How does a protein grip a surface that mixes grease with charge? The target here, the epsilon subunit of ATP synthase F1 from Chloroflexota, offers a site made mostly of strands, where a tryptophan and several aliphatic side chains lie among glutamates, an arginine and a histidine. A binder has to cover the nonpolar parts without leaving the polar ones cut off from both water and a partner.

Our binder is a 118-residue nanobody, numbered sequentially along its chain rather than by an antibody scheme. All the structures and binding effects described here are computed, not measured.

The target sequence: MMADLPERMVLEVVTPEGVVLREKARELLVEASDGWIGILPGHAPLIARLKGGVLEYEGDDGRRHVTIGEGTLKVRPEKVTVLTRTAILR

The starting nanobody: EVQLQASGGGLVQPGGSLRLSCAASGITSSFYLMSWYRQAPGKQREVVATILSSGYLTYQDSVEGRFTISRDMAKNTVYLQMNSLKPEDTAVYFCNAIVFRGILERYWGQGTQVTVSS

Each mutant is built on the running best, initially the starting nanobody, and compared with it.

The first mutation is Thr50→Asp in the binder's CDR2, where the threonine lies against the target's Trp36 and hydrogen-bonds to it. Predicted binding is much weaker, and the model finds no reliable placement for the nanobody. Aspartate can accept a hydrogen bond, but burying its charge beside an indole ring is probably costly.

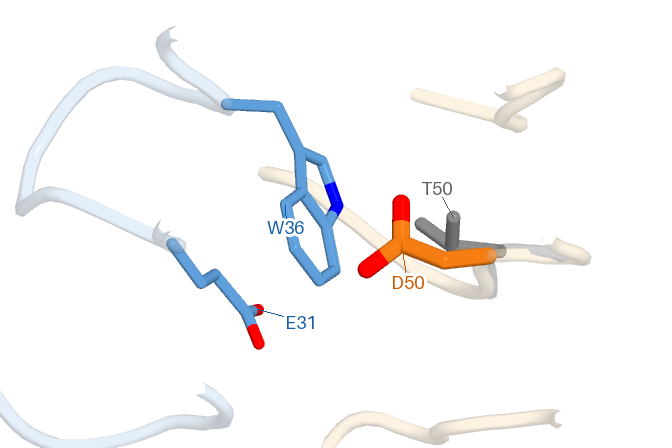
Thr50→Asp laid onto the earlier design's pose near the target's Glu31 and Trp36, with the old side chain gray, the new one orange and target residues blue. These views use one predicted model apiece and draw its polar contacts as dashes; some don't hold up in repeat predictions, and the text doesn't count them.

In CDR1, Leu33→Tyr replaces a side chain that touches the target's Leu29 and Trp36. This is predicted to be very damaging. No trustworthy pose emerges, and one plausible reading is that the ring needs more room than leucine leaves.

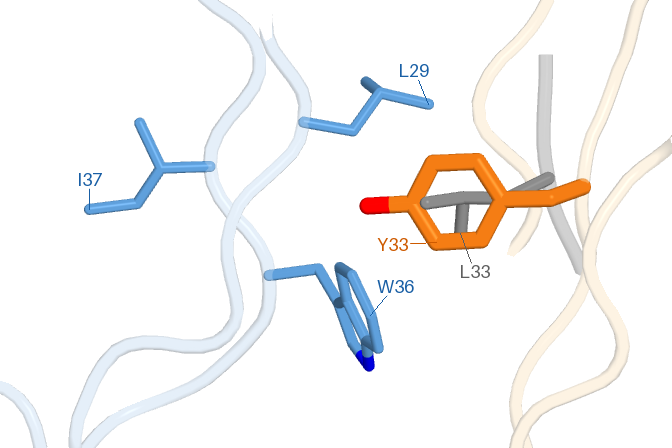
Leu33→Tyr with the target's Leu29, Trp36 and Ile37.

Tyr56→His changes a CDR2 ring that rests on the target's Val54 and His65. The mutant is less likely to bind, by the model, and its position on the target is uncertain. Histidine is smaller and more polar, so it may cover that patch less well.

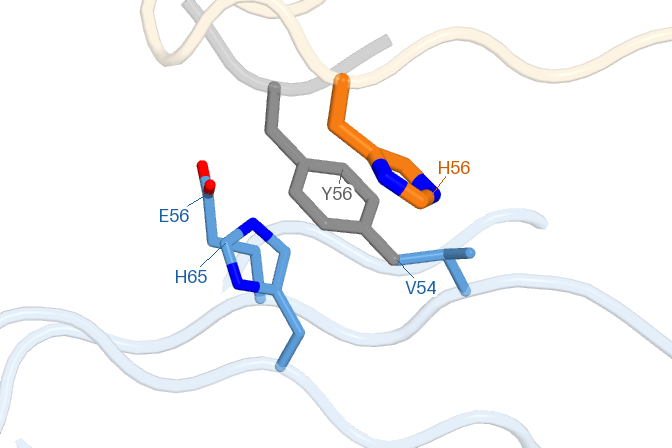
Tyr56→His with the target's Val54, Glu56 and His65.

Arg106→Tyr alters CDR3, where the arginine hydrogen-bonds to the backbone of the target's Trp36. The modelled interface improves greatly, and this mutant becomes the running best. The tyrosine bonds to the backbone of the target's Gly38 instead. A fairly rigid, neutral side chain may make such a bond more cheaply than a flexible, charged one that must shed water.

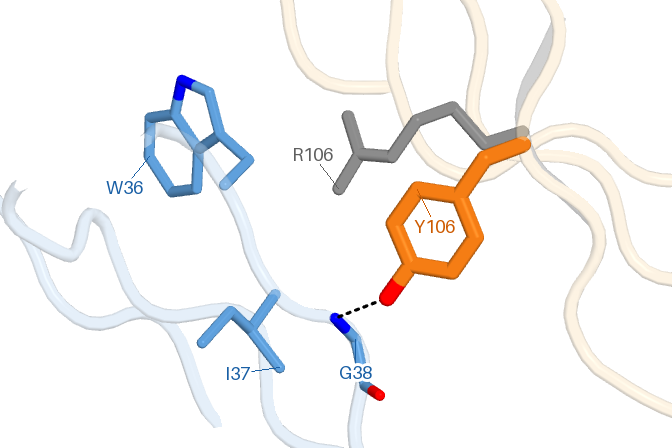
Arg106→Tyr with the target's Trp36, Ile37 and Gly38.

With Tyr106 in place, Leu33→Glu puts an acid where the binder's leucine meets the target's Leu29 and Trp36. The mutant is predicted to bind far more weakly, with no dependable pose. Those nonpolar neighbours would offer a carboxylate little in return for the water it loses.

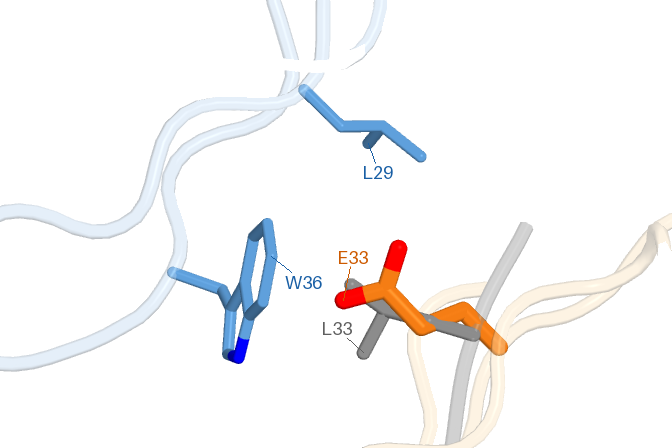
Leu33→Glu laid onto the earlier design's pose beside the target's Leu29 and Trp36.

Tyr106→Trp exchanges the binder residue that bonds to the backbone of the target's Gly38. The modelled interface deteriorates sharply. Tryptophan still touches that glycine but makes no hydrogen bond, which suggests that tyrosine's advantage depends on a well-placed hydroxyl and that an aromatic ring alone is not enough.

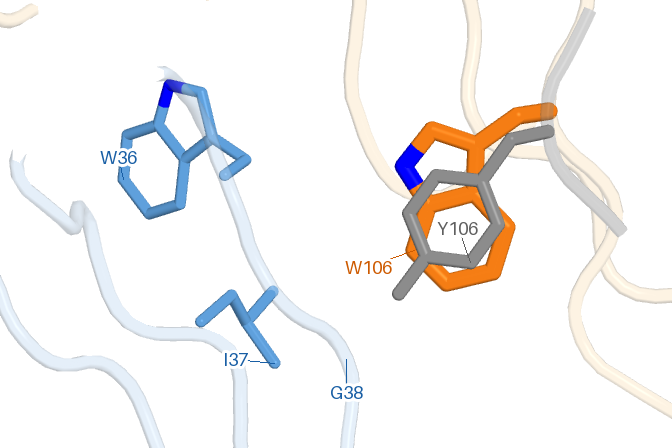
Tyr106→Trp with the target's Trp36, Ile37 and Gly38.

Leu52→Phe enlarges a CDR2 side chain lying against the target's Trp36 and Glu56. The mutation is predicted to be tolerated, with no clear gain, so Leu52 stays. Phenylalanine keeps both contacts and reaches the target's Leu29. Elsewhere, the binder's Ser35 gains a hydrogen bond to the target's Trp36, and its Val47 meets the target's Glu31. There seems to be room for a ring, but extra contacts need not mean a better design.

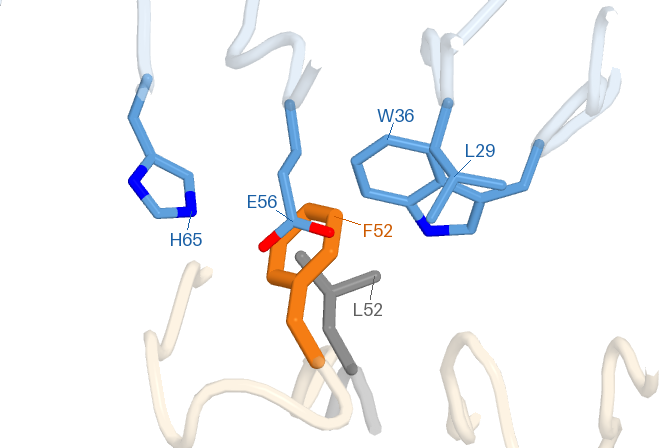
Leu52→Phe with the target's Leu29, Trp36, Glu56 and His65.

Leu52→Thr shortens the same binder side chain next to the target's Trp36 and Glu56. Predicted binding is much weaker. Threonine still touches the glutamate but no longer reaches the tryptophan. Leucine and phenylalanine both do, so nonpolar cover for the indole is probably what this position supplies.

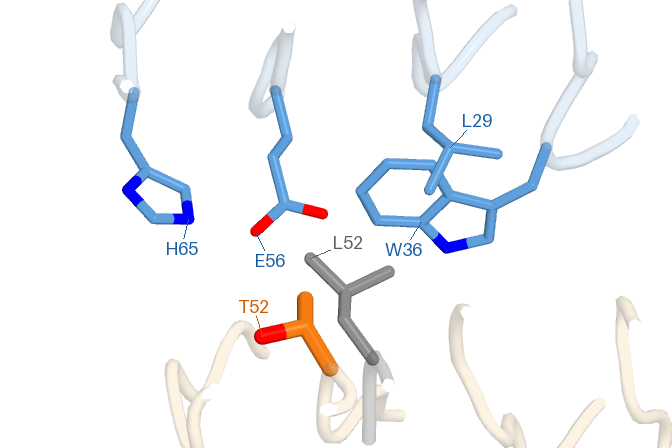
Leu52→Thr with the target's Leu29, Trp36, Glu56 and His65.

Nearby in CDR2, Ser54→Leu replaces a hydroxyl that hydrogen-bonds to the target's Glu56. This is predicted to be highly damaging. Leucine leans on the target's Arg63, but the hydrogen bond is gone, and the binder's Val47 loses touch with the target's Gly35. The likely cost is a carboxylate left with a greasy neighbour in place of a donor.

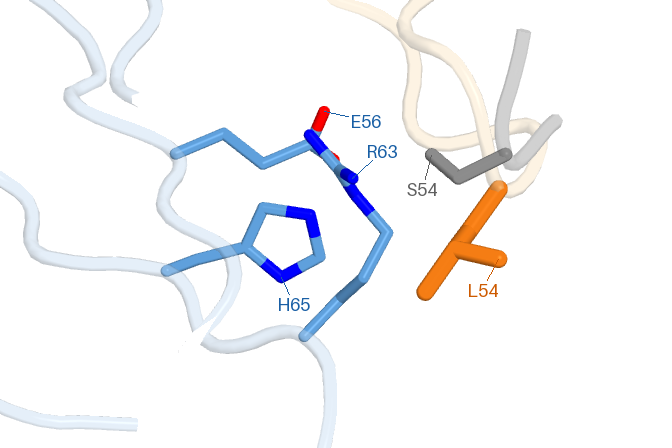
Ser54→Leu with the target's Glu56, Arg63 and His65.

Tyr32→Lys changes a CDR1 residue that touches the target's Glu27 and Leu29 and hydrogen-bonds to the glutamate. The mutant is predicted to bind more tightly and becomes the running best, carrying both Lys32 and Tyr106. Lysine keeps contact with both residues and forms a salt bridge with Glu27, which apparently outweighs the like charge of the target's Arg63 close by. The binder's Ser35 and Val47 also pick up the target's Trp36 and Glu31, respectively. Those same contacts came without benefit in Leu52→Phe, so the salt bridge is the likelier explanation.

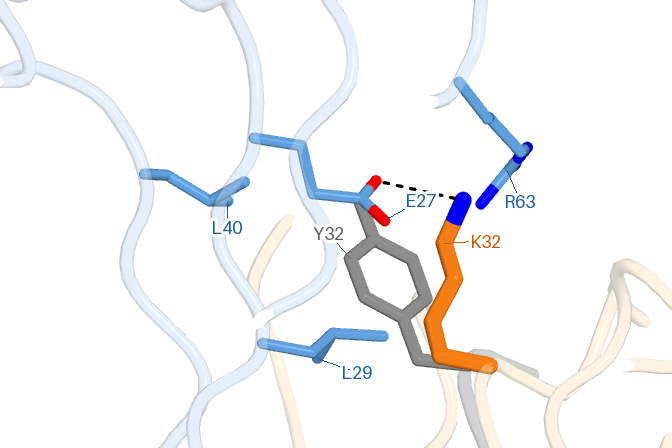
Tyr32→Lys with the target's Glu27, Leu29, Leu40 and Arg63.

Thr58→Tyr puts a ring where a small CDR2 residue touches the target's Val54. The modelled interface deteriorates. Yet the tyrosine keeps that contact, adds the target's Trp36 and Glu31, and hydrogen-bonds to the latter. These contacts do not explain the loss.

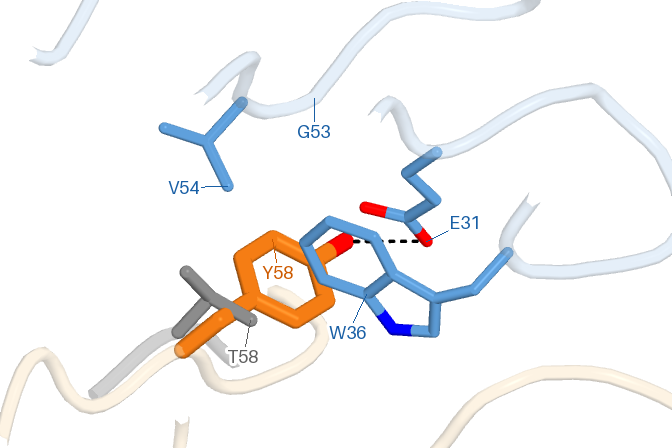
Thr58→Tyr with the target's Glu31, Trp36, Gly53 and Val54.

In CDR3, Ile98→Ala trims a side chain that sits against the target's Trp36. By the model, this mutant is less likely to bind. Alanine makes no lasting contact, and the surroundings shift. The binder's Lys32 and Leu33 lose the target's Leu29, and its Ser35 loses the bond to Trp36. Meanwhile the binder's Thr58 meets that tryptophan, and its Phe100 reaches the target's Glu27 and Leu29. Isoleucine's bulk may both cover the indole and keep neighbouring loops seated.

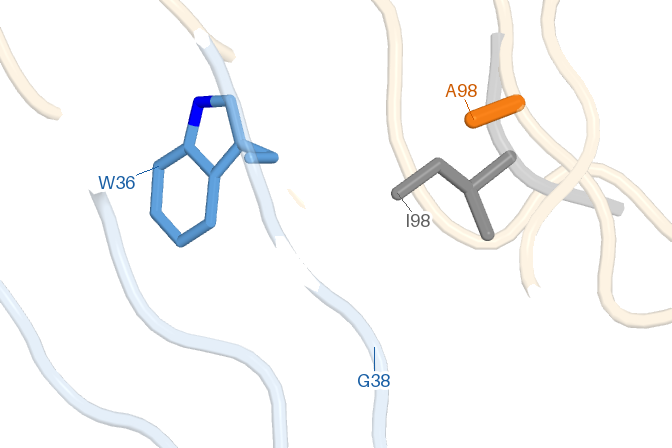
Ile98→Ala with the target's Trp36 and Gly38.

Leu33→Trp brings a double ring to the binder position that touches the target's Leu29 and Trp36. Predicted binding is far weaker, and the model cannot settle on a pose. As with tyrosine, crowding is a reasonable guess, since being hydrophobic does not guarantee a fit.

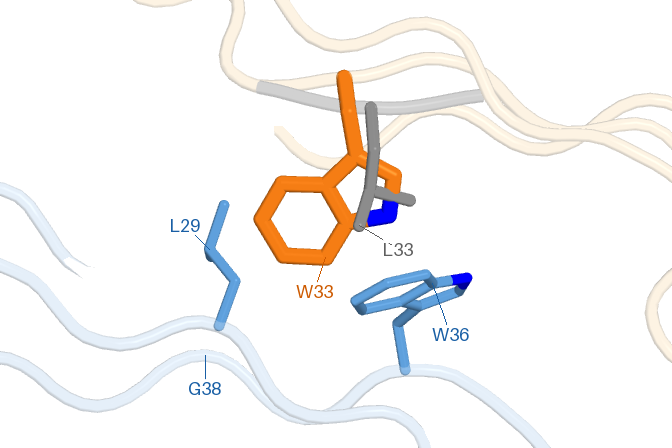
Leu33→Trp with the target's Leu29, Trp36 and Gly38.

Thr50→Trp replaces the binder threonine that both touches and hydrogen-bonds to the target's Trp36. The mutant is much less likely to bind, by the model, and has no convincing placement. Together with the aspartate result, this suggests a tight spot that suits a small, neutral, polar side chain.

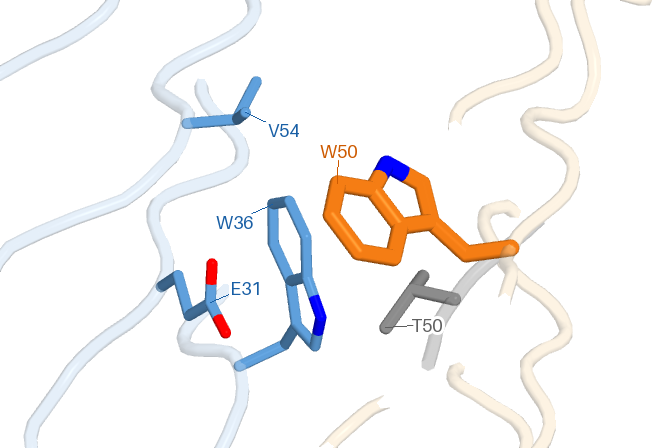
Thr50→Trp with the target's Glu31, Trp36 and Val54.

Ser54→Thr adds a methyl group to the binder residue that bonds to the target's Glu56. Predicted binding is essentially unchanged, and the running best keeps its serine. Threonine preserves the hydrogen bond and also touches the target's Arg63. Leucine touches that arginine too, so the hydroxyl is probably what separates the two outcomes.

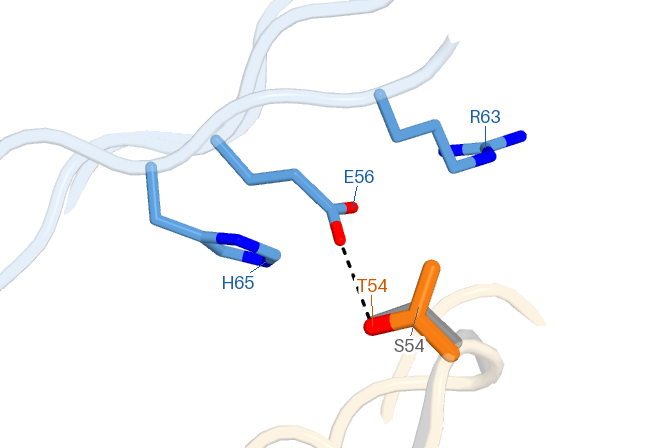
Ser54→Thr with the target's Glu56, Arg63 and His65.

Leu33→Ile moves the branch point of the binder side chain lying against the target's Leu29 and Trp36. The mutation is predicted to be damaging, though less so than the other substitutions here. Isoleucine keeps both contacts, but the binder's Ser35 loses its bond to Trp36 and its Val47 parts from the target's Glu31. Branching nearer the backbone may nudge the nanobody out of place, implying that shape matters here alongside size and polarity.

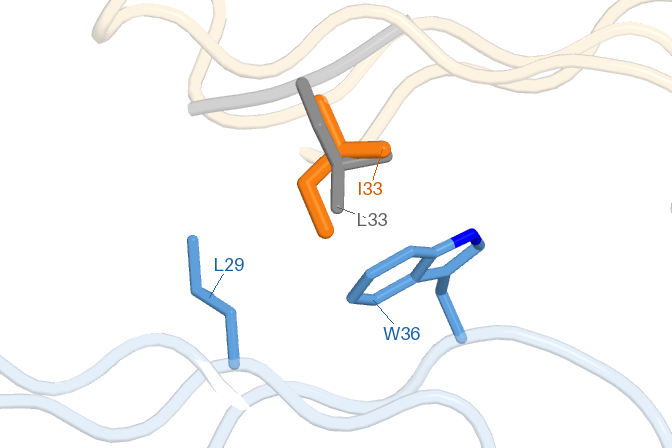
Leu33→Ile with the target's Leu29 and Trp36.

Phe100→Tyr adds a hydroxyl to a CDR3 ring that rests on the target's Leu40. The change is predicted to be tolerated but brings no clear advantage, so Phe100 stays. Tyrosine makes the same contact, and its hydroxyl finds no partner on the target. The shared ring seems to do the work.

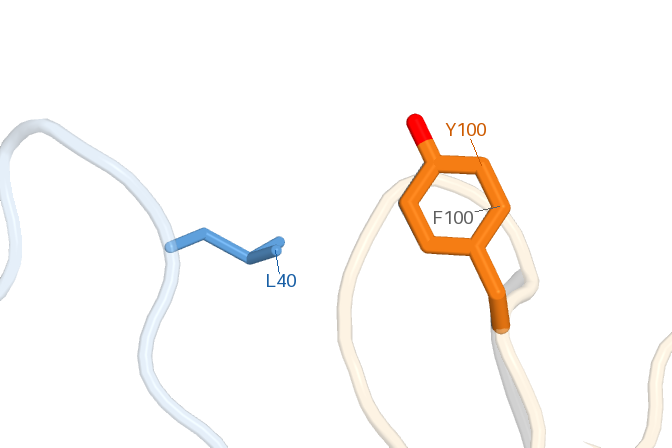
Phe100→Tyr with the target's Leu40.

The best design overall carries Arg106→Tyr and Tyr32→Lys. It is predicted to bind much more tightly than the starting nanobody, and the model is confident about its interface.

The final sequence: EVQLQASGGGLVQPGGSLRLSCAASGITSSFKLMSWYRQAPGKQREVVATILSSGYLTYQDSVEGRFTISRDMAKNTVYLQMNSLKPEDTAVYFCNAIVFRGILEYYWGQGTQVTVSS

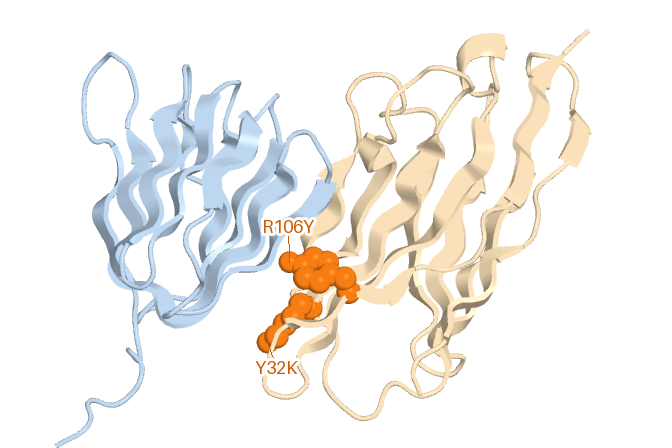
The whole final complex, with the target pale blue, the binder pale orange and the side chains that differ from the start shown as orange spheres.

The predictions favor a binder that fits closely around the target's Trp36. On the nanobody, that means leucine at 33, small and neutral threonine at 50, leucine or phenylalanine at 52, and the bulk of isoleucine at 98. Further out, they favor tyrosine at 56 over the target's Val54 and His65, threonine at 58, and phenylalanine or tyrosine at 100 against the target's Leu40. The binder's Ser35, Tyr37, Val47 and Leu104 also contact the target, but their preferences are untested.

Around that core, the model prefers matched polar partners: lysine at binder position 32 for the target's Glu27, serine or threonine at 54 for its Glu56, and tyrosine at 106 for the backbone of its Gly38. The changes it disfavors are acids or large rings at 33 and 50, smaller side chains at 52, 56 and 98, tyrosine at 58, and trading the hydrogen bond at 54 or 106 for nonpolar contact alone.